Engineer: The target is a DUF4878 domain-containing protein from Parasphingopyxis, and the binder is a nanobody.
Target sequence: MKSLFKFFAPVLFAVAAACSGGGGGGPGDVVEDFNMALAEGDVDAAIEHIQPSQRDAVRPKLEMVAPMAASQLEAQGGIDSIEVTNEEISEDGNTATVSYTVTFGNGETSEDQDTLTMVDGTWYVGMEG
Starting nanobody: QVQLVESGGGLVQAGGSLRLSCAASGFTFYIITTHWYRQAPGKEREWVAAISLDGGRTHYADSVKGRFTISRDNAKNTVYLQMNSLKPEDTAVYYCNVFAYKLGASFHDYWGQGTQVTVSS

Predicted starting complex, target first:
Amino acid sequence: MKSLFKFFAPVLFAVAAACSGGGGGGPGDVVEDFNMALAEGDVDAAIEHIQPSQRDAVRPKLEMVAPMAASQLEAQGGIDSIEVTNEEISEDGNTATVSYTVTFGNGETSEDQDTLTMVDGTWYVGMEG
Amino acid sequence: QVQLVESGGGLVQAGGSLRLSCAASGFTFYIITTHWYRQAPGKEREWVAAISLDGGRTHYADSVKGRFTISRDNAKNTVYLQMNSLKPEDTAVYYCNVFAYKLGASFHDYWGQGTQVTVSS
């Protein structure tokens, strides 16, 4: 319910960006591509979605997690789908919050939310915690 | 609710030993890796060691290989850093870091408050 209020306000400002048609560069697309790369254990692909200034700090962590993530995902039947359920872009266009649902091959689902940052015209998944 | 609590720092003479602990809770549905970092006064924070959730993978910075051992006790949700043959250059605030991945979703990076290690010559 709360996301519907934020969804309407930020989405109106982002509509023009969504109509660009220039390929899969929106924040929702980045979240999907990042999580699919992790699911495949492909750290080289996943790290490209982390902003360059953070990559040296993040890569070793991804390399340790990715084999376990891929193995656990295989046990659940892999990722069947990732559905973006909400996308809010800040007024200045420099941050985005993406909510999504992952459906696994075994029928289980997981819901989560990522924050992204715009750097030089490209969306990146940020470190949070 | 996620919590990280470090302990075990202190003052020790060169050549001595200390064991640091990082108690981590609230990560039940995550795949985690646990890292130790350290930061000496006036220097950038540097990575020291890492351990996977199952304990089967450990990694060390070259500067501590052979002297430091990372281990975990999953019954206690605690990671240890055994520091042997300590040198004055090991003097720093040591930070526990947990990189938490929710399967099929996102990751989060959690930091403890730090514990001071001082190695006197």
Every structure and outcome here is a computer model's reading of the interface, not a laboratory measurement. The first step is p.Thr33Val, in CDR1. How does it fare?

Analyst: Computed binding goes down, so the starting design remains the best design so far. Residues are numbered sequentially along each chain. The binder's Thr33 rests against the target's Met64. With valine, the model offers no placement it trusts, so there are no new contacts to compare. Valine is close to threonine in size but lacks its hydroxyl; the contacts don't show why that matters.

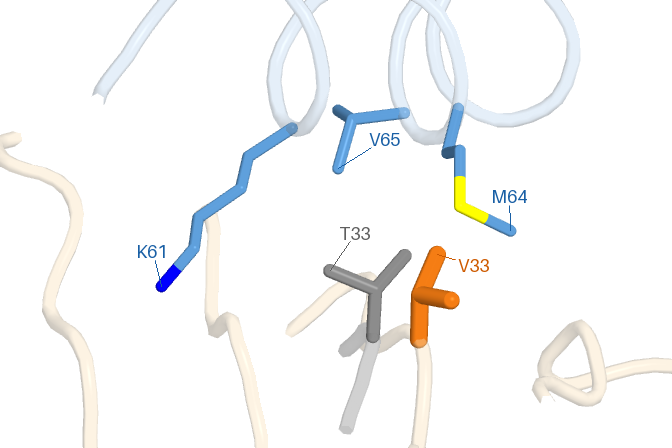
Close-up of p.Thr33Val, with the old side chain in gray, the new one in orange and the target's Lys61, Met64 and Val65 in blue. Here and below, any dashes link polar atoms that lie close in one sampled model; the text goes by what most predictions agree on, which may be fewer bonds.

Engineer: Next, p.Ala50Met+p.Phe99Tyr, in CDR2 and CDR3.

Analyst: This pair is predicted to bind far worse. Before the step, the binder's Ala50 touches the target's Met64, while Phe99 lies against Lys61, Leu62, Val65 and Met127. Afterwards the model has no trustworthy pose. Tyrosine may bring an unwelcome polar hydroxyl to a mostly greasy site, but the two swaps can't be separated.

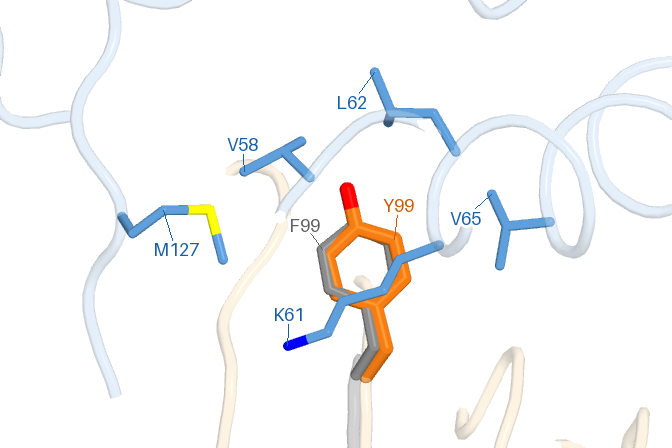
Close-up of p.Phe99Tyr, laid onto the earlier design's pose, with the target's Val58, Lys61, Leu62, Val65 and Met127.

Engineer: What about p.Ala50Trp alone?

Analyst: It comes out behind in the prediction. Trp50 still reaches the target's Met64, but its neighbours move. The binder's Thr33 loses Met64, Leu53 loses Met68, and His35 trades Lys61 for Met64. Phe107 does gain Leu62. The likely reason is size: the large indole seems to crowd out small contacts around it.

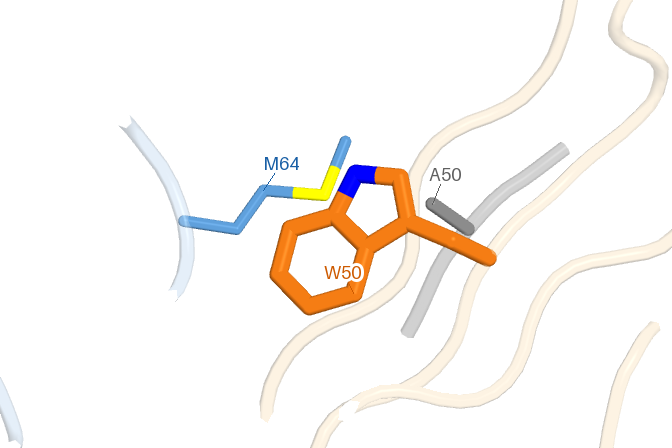
Close-up of p.Ala50Trp beside the target's Met64.

Engineer: Now p.Ser52Thr+p.Ala105Gly, in CDR2 and CDR3.

Analyst: Predicted affinity increases, and both swaps are carried forward. Ser52 only grazes the target's Met64 and Met68; Thr52 packs properly on Met68, plausibly through its extra methyl group. At 105, glycine keeps a backbone hydrogen bond to the target's Asn35 but gives up the one to Tyr100, along with packing on Tyr100 and Asp112. The gain belongs to the pair, since neither swap is tested alone.

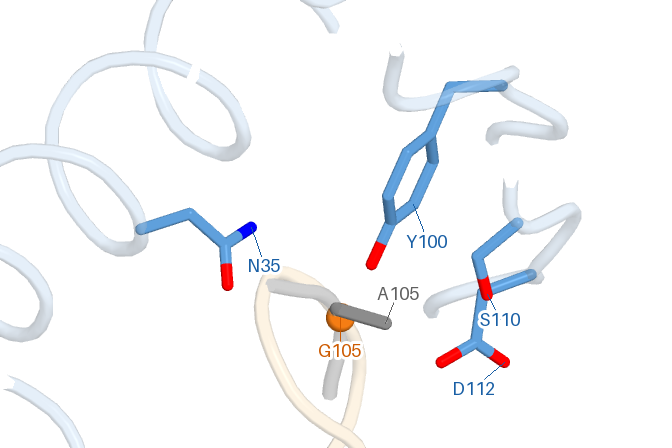
Close-up of p.Ala105Gly with the target's Asn35, Tyr100, Ser110 and Asp112.

Engineer: Then p.Ile51Pro+p.Phe107Glu.

Analyst: Computed binding goes down sharply. Ile51 makes only marginal contact with the target's Met64, whereas Phe107 is buried among Phe34, Ile50, Val125, Gly126 and Met127. The model can't settle on a pose for the new pair. A negative charge in that greasy pocket is a likely problem, though proline at 51 may contribute.

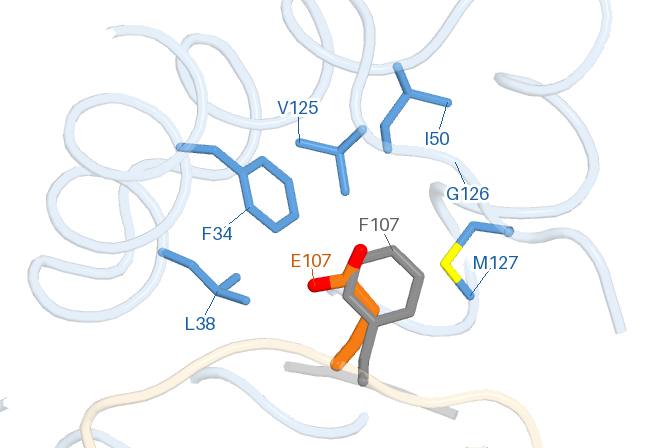
Close-up of p.Phe107Glu with the target's Phe34, Leu38, Ile50, Val125, Gly126 and Met127.

Engineer: And p.Thr52Asp+p.Tyr101Phe+p.Ser106Arg?

Analyst: The trio falls far behind in the prediction, even though Arg106 forms a salt bridge with the target's Asp114 and its side chain bonds to the backbone of Gly126. Against that, residue 106 loses its backbone hydrogen bond to Tyr100, and Phe101 keeps Ala69 but not Leu38. The binder's Ile31 and Leu103 also lose contacts. Asp52 still touches Met68, where a charge is probably a poor match. No single swap can be blamed, but one new salt bridge clearly doesn't guarantee a better prediction.

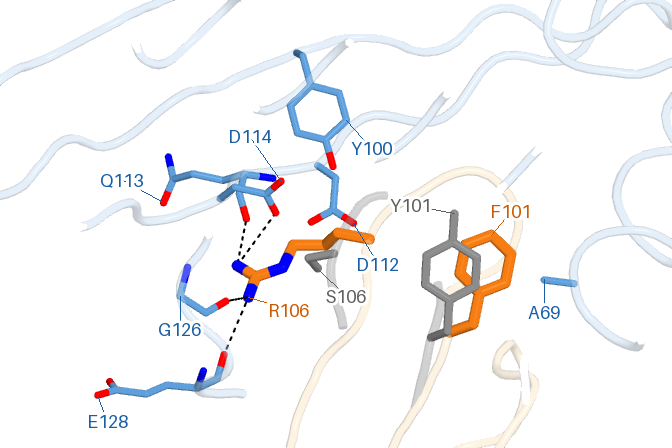
Close-up of p.Ser106Arg and p.Tyr101Phe with the target's Ala69, Tyr100, Asp112, Gln113, Asp114, Gly126 and Glu128.

Engineer: Next, p.Ile32Thr+p.Asn97Ala+p.Gly105Asp.

Analyst: Predicted affinity decreases by a wide margin, and no reliable pose emerges. Before the step, Asn97 hydrogen-bonds to the target's Lys61, a bond alanine's side chain can't make. Gly105 sits near Asp112 and Asp114, so an aspartate there probably meets repulsion. Ile32 has only slight contact with Met68. The three effects remain tangled.

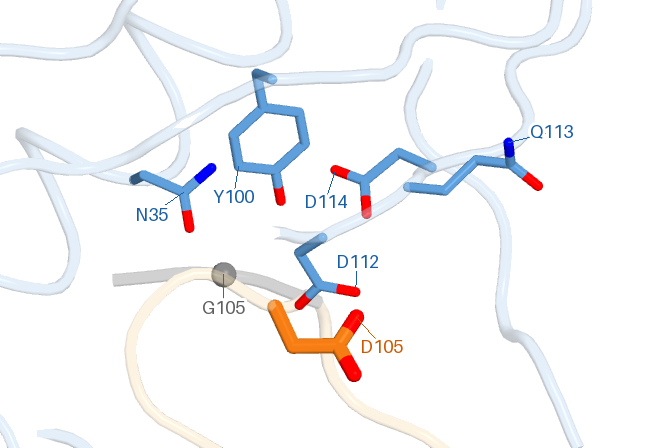
Close-up of p.Gly105Asp, laid onto the earlier design's pose, with the target's Asn35, Tyr100, Asp112, Gln113 and Asp114.

Engineer: How about p.Ile31Glu+p.Asn97Ile+p.Tyr101Ser?

Analyst: It is predicted to bind far worse, again without a dependable pose. Ile31 had packed on the target's Val65, Met68, Ala69 and Gln72, and Tyr101 on Leu38 and Ala69. Glutamate puts charge on the first patch, serine is too small to fill the second, and isoleucine can't replace Asn97's hydrogen bond to Lys61. Any of these could plausibly hurt.

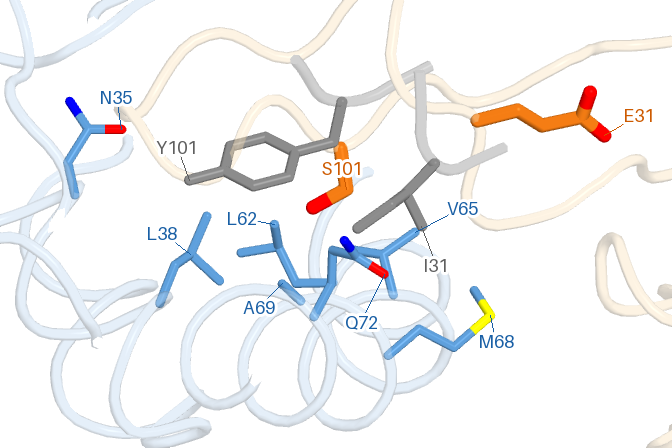
Close-up of p.Ile31Glu and p.Tyr101Ser, laid onto the earlier design's pose, with the target's Asn35, Leu38, Leu62, Val65, Met68, Ala69 and Gln72.

Engineer: Now p.Ile51Leu+p.Phe99Val.

Analyst: Computed binding drops a long way. Val99 keeps none of Phe99's contacts with the target's Lys61, Leu62, Val65 and Met127, and Leu51 finds no steady partner. The binder's His35, Ala50 and Thr52 lose their contacts too, while Phe29 picks up Phe104, Glu108 and Ser110. Valine is probably too small to fill phenylalanine's place, though Leu51 may share the blame.

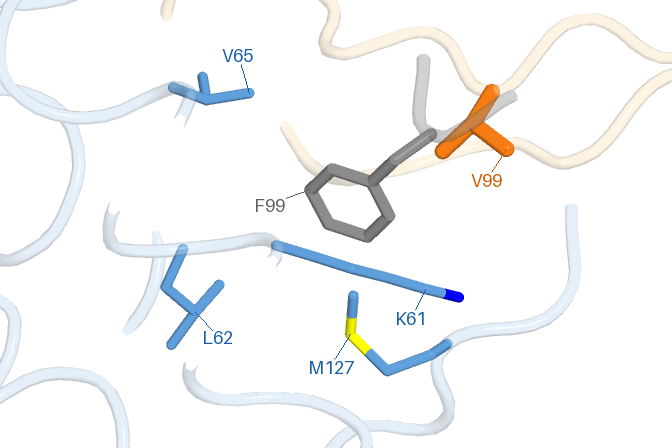
Close-up of p.Phe99Val with the target's Lys61, Leu62, Val65 and Met127.

Engineer: Then p.Ile31Leu+p.Ile32Thr+p.His108Gly.

Analyst: This trio comes out far ahead in the prediction, and all three swaps are carried forward. Leu31 keeps the target's Met68 and Ala69 but drops Val65 and Gln72. Thr32 still only grazes Met68, and Gly108 gives up His108's packing on Glu128. Elsewhere, the binder's Thr33 gains Val65, Ser106 gains a hydrogen bond to Glu128, and Phe107 pairs with Glu128 backbone to backbone. Removing the histidine may free space near Glu128, but credit can't be divided.

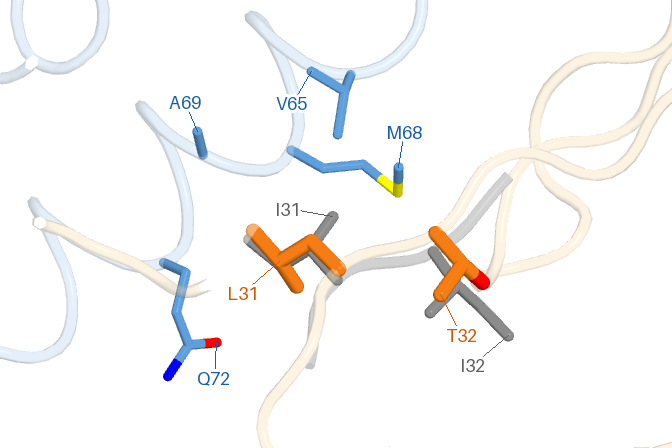
Close-up of p.Ile31Leu and p.Ile32Thr with the target's Val65, Met68, Ala69 and Gln72.

Engineer: What does p.Thr52Ser+p.Gly105Ala+p.Gly108His do?

Analyst: Predicted affinity falls steeply. All three positions return to their starting residues. Ser52 loses its firm packing on the target's Met68, and Ala105 loses the backbone hydrogen bond to Asn35. The binder's Tyr101 also loses a bond to Asn35, and Ser106 loses its bonds to Asp112 and Glu128 while gaining one to Asp114. At least one of the earlier residues seems to cost binding in this context, but which one is unclear.

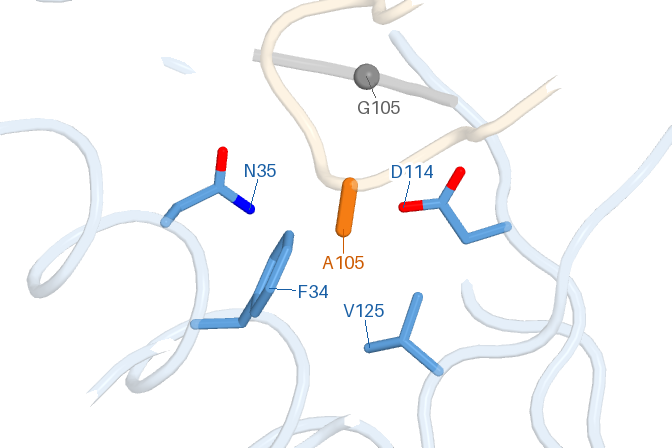
Close-up of p.Gly105Ala, with the old binder laid onto the new pose, and the target's Phe34, Asn35, Asp114 and Val125.

Engineer: And p.Leu103Phe by itself?

Analyst: It is predicted to bind worse. Phe103 still packs on the target's Leu73 and Phe104 and adds Ala39 and Ile79, but it loses Ala69 and Gln72. Nearby, Ser106 loses its backbone hydrogen bond to Asp112, even as Lys102 gains a salt bridge there. The larger ring probably fits this site less well than leucine.

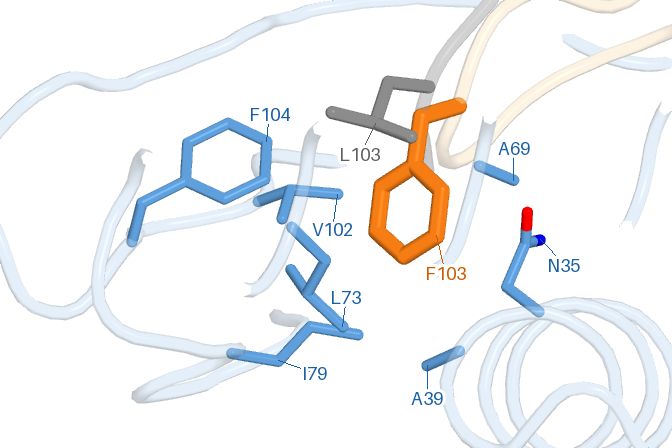
Close-up of p.Leu103Phe with the target's Asn35, Ala39, Ala69, Leu73, Ile79, Val102 and Phe104.

Engineer: Next, p.Leu31Arg+p.Arg57Val+p.Leu103His.

Analyst: Computed binding goes down heavily, with no pose worth trusting. The step replaces Leu31, which packs on the target's Met68 and Ala69; Arg57, whose side chain bonds to the backbone of Met64; and Leu103, which sits among Ala69, Gln72, Leu73 and Phe104. Polar side chains probably suit the two leucine sites poorly, but the swaps come as a set.

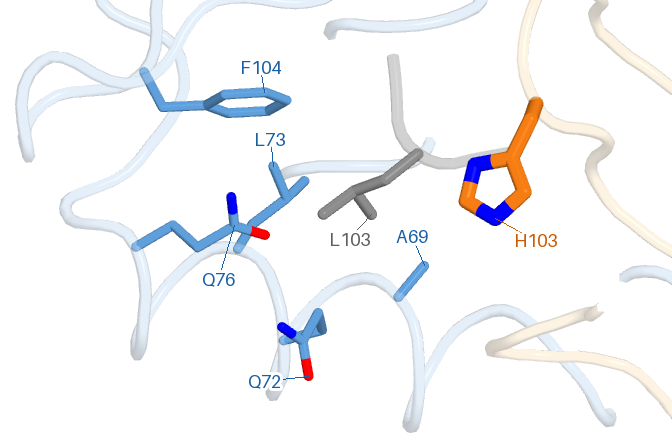
Close-up of p.Leu103His, laid onto the earlier design's pose, with the target's Ala69, Gln72, Leu73, Gln76 and Phe104.

Engineer: Now p.Phe107Ile, on its own.

Analyst: It comes out ahead in the prediction and is carried forward. Ile107 keeps the target's Phe34 and Met127 and the backbone pairing with Glu128, yet loses Ile50 and Val125. Fewer contacts don't explain a gain; perhaps the smaller greasy side chain simply fits with less crowding.

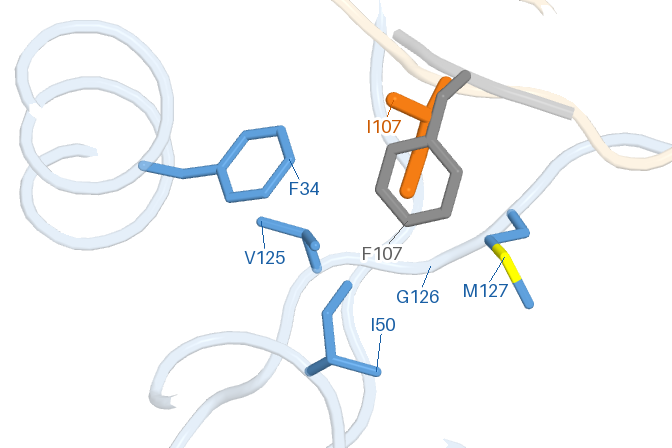
Close-up of p.Phe107Ile with the target's Phe34, Ile50, Val125, Gly126 and Met127.

Engineer: How does p.Tyr30Phe+p.Ser106Asp do?

Analyst: Predicted affinity decreases. Ser106 had bonded to the target's Asp112 through both backbone and side chain. Asp106 instead sits close to Asp112, Asp114 and Glu128, where like charges should repel. Lys102 gains a salt bridge with Asp112 but loses its bond to the backbone of Glu111. Tyr30 had only slight contact with Glu128, so its part is probably small, though untested.

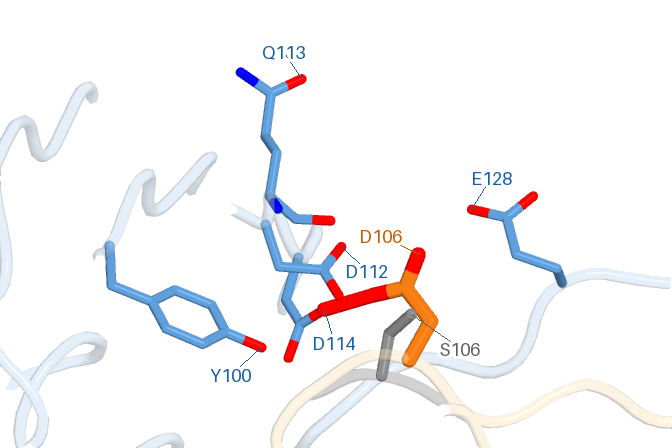
Close-up of p.Ser106Asp with the target's Tyr100, Asp112, Gln113, Asp114 and Glu128.

Engineer: Then p.Leu103Asp.

Analyst: Computed binding falls far below the best design so far. Asp103 abandons the target's Gln72, Leu73 and Phe104 for packing and a hydrogen bond at Ser110. The binder's Thr52 loses Met68 and Tyr101 loses its bond to Asn35. A charged side chain is a likely mismatch for this largely greasy site, and here the swap stands alone.

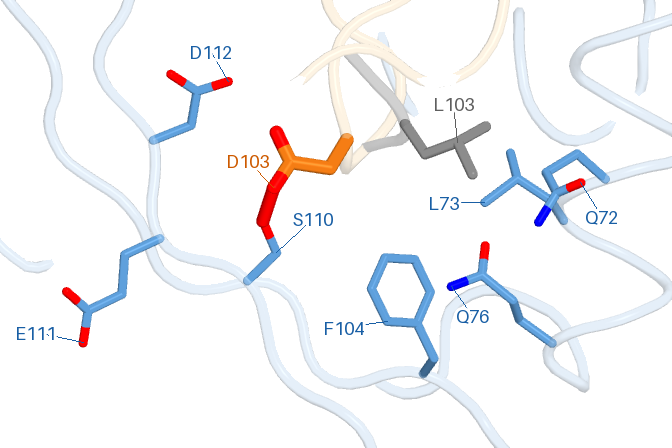
Close-up of p.Leu103Asp with the target's Gln72, Leu73, Gln76, Phe104, Ser110, Glu111 and Asp112.

Engineer: And p.Thr52Ser+p.Ile107Met+p.Gly108Glu?

Analyst: The trio is predicted to bind worse. Met107 keeps Ile107's contacts and adds the target's Val125, but Ser52 loses firm packing on Met68. Phe99 also loses Val58 and Leu62. Glu108 lies near Glu128, so charge repulsion may contribute; the shares can't be assigned.

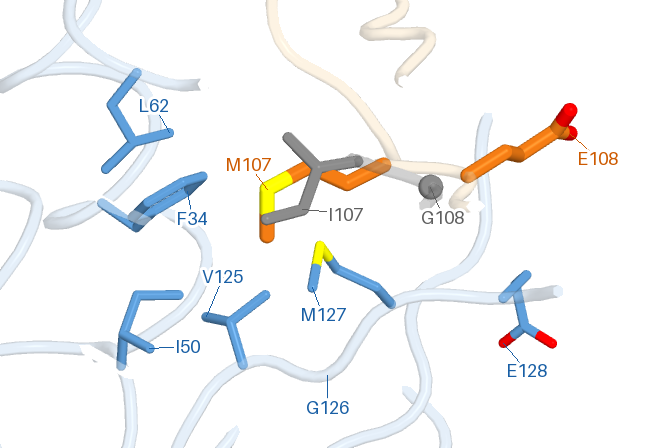
Close-up of p.Ile107Met and p.Gly108Glu with the target's Phe34, Ile50, Leu62, Val125, Gly126, Met127 and Glu128.

Engineer: Which design stands at the end?

Analyst: The one carrying p.Ile31Leu+p.Ile32Thr+p.Ser52Thr+p.Ala105Gly+p.Phe107Ile+p.His108Gly, predicted to bind far better than the start.
Final nanobody: QVQLVESGGGLVQAGGSLRLSCAASGFTFYLTTTHWYRQAPGKEREWVAAITLDGGRTHYADSVKGRFTISRDNAKNTVYLQMNSLKPEDTAVYYCNVFAYKLGGSIGDYWGQGTQVTVSS

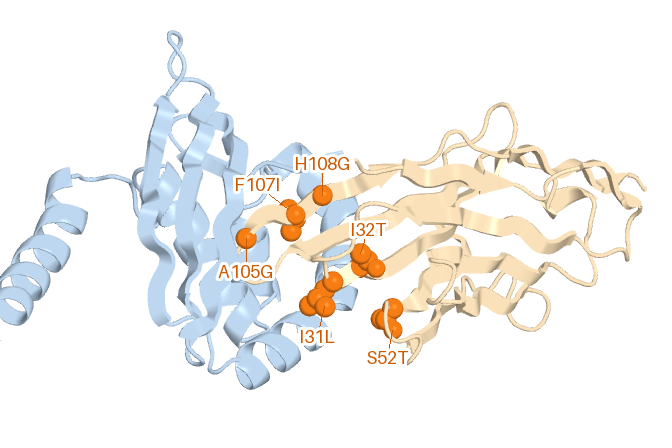
The whole final complex, with the target in pale blue, the binder in pale orange and the side chains that differ from the start as orange spheres.

Engineer: So what does this target want from a binder?

Analyst: The predictions favor greasy side chains of the right size in CDR3. Leucine at 103 has the clearest support: phenylalanine and aspartate each lose there alone. At 107, isoleucine beats phenylalanine in a clean comparison, while glutamate and methionine lose only in company. Phenylalanine at 99 faces Leu62 and Val65, and both tyrosine and valine appear in losing sets.

In CDR1 and CDR2, they favor leucine at 31 against Met68 and Ala69, threonine at 33, and small alanine at 50 beside Met64. Threonine at 52, over Met68, looks useful, but was never isolated.

For polar contacts, Asn97 and Asp109 both engage Lys61, and Tyr101 bonds to Asn35; Asp109 was never varied. Near the target's acidic Asp112, Asp114 and Glu128, small, uncharged Gly105, Ser106 and Gly108 are favored, though their alternatives always came with other swaps. The things to avoid are charge in the greasy pockets, added negative charge by the acidic stretch, and bulk at position 50.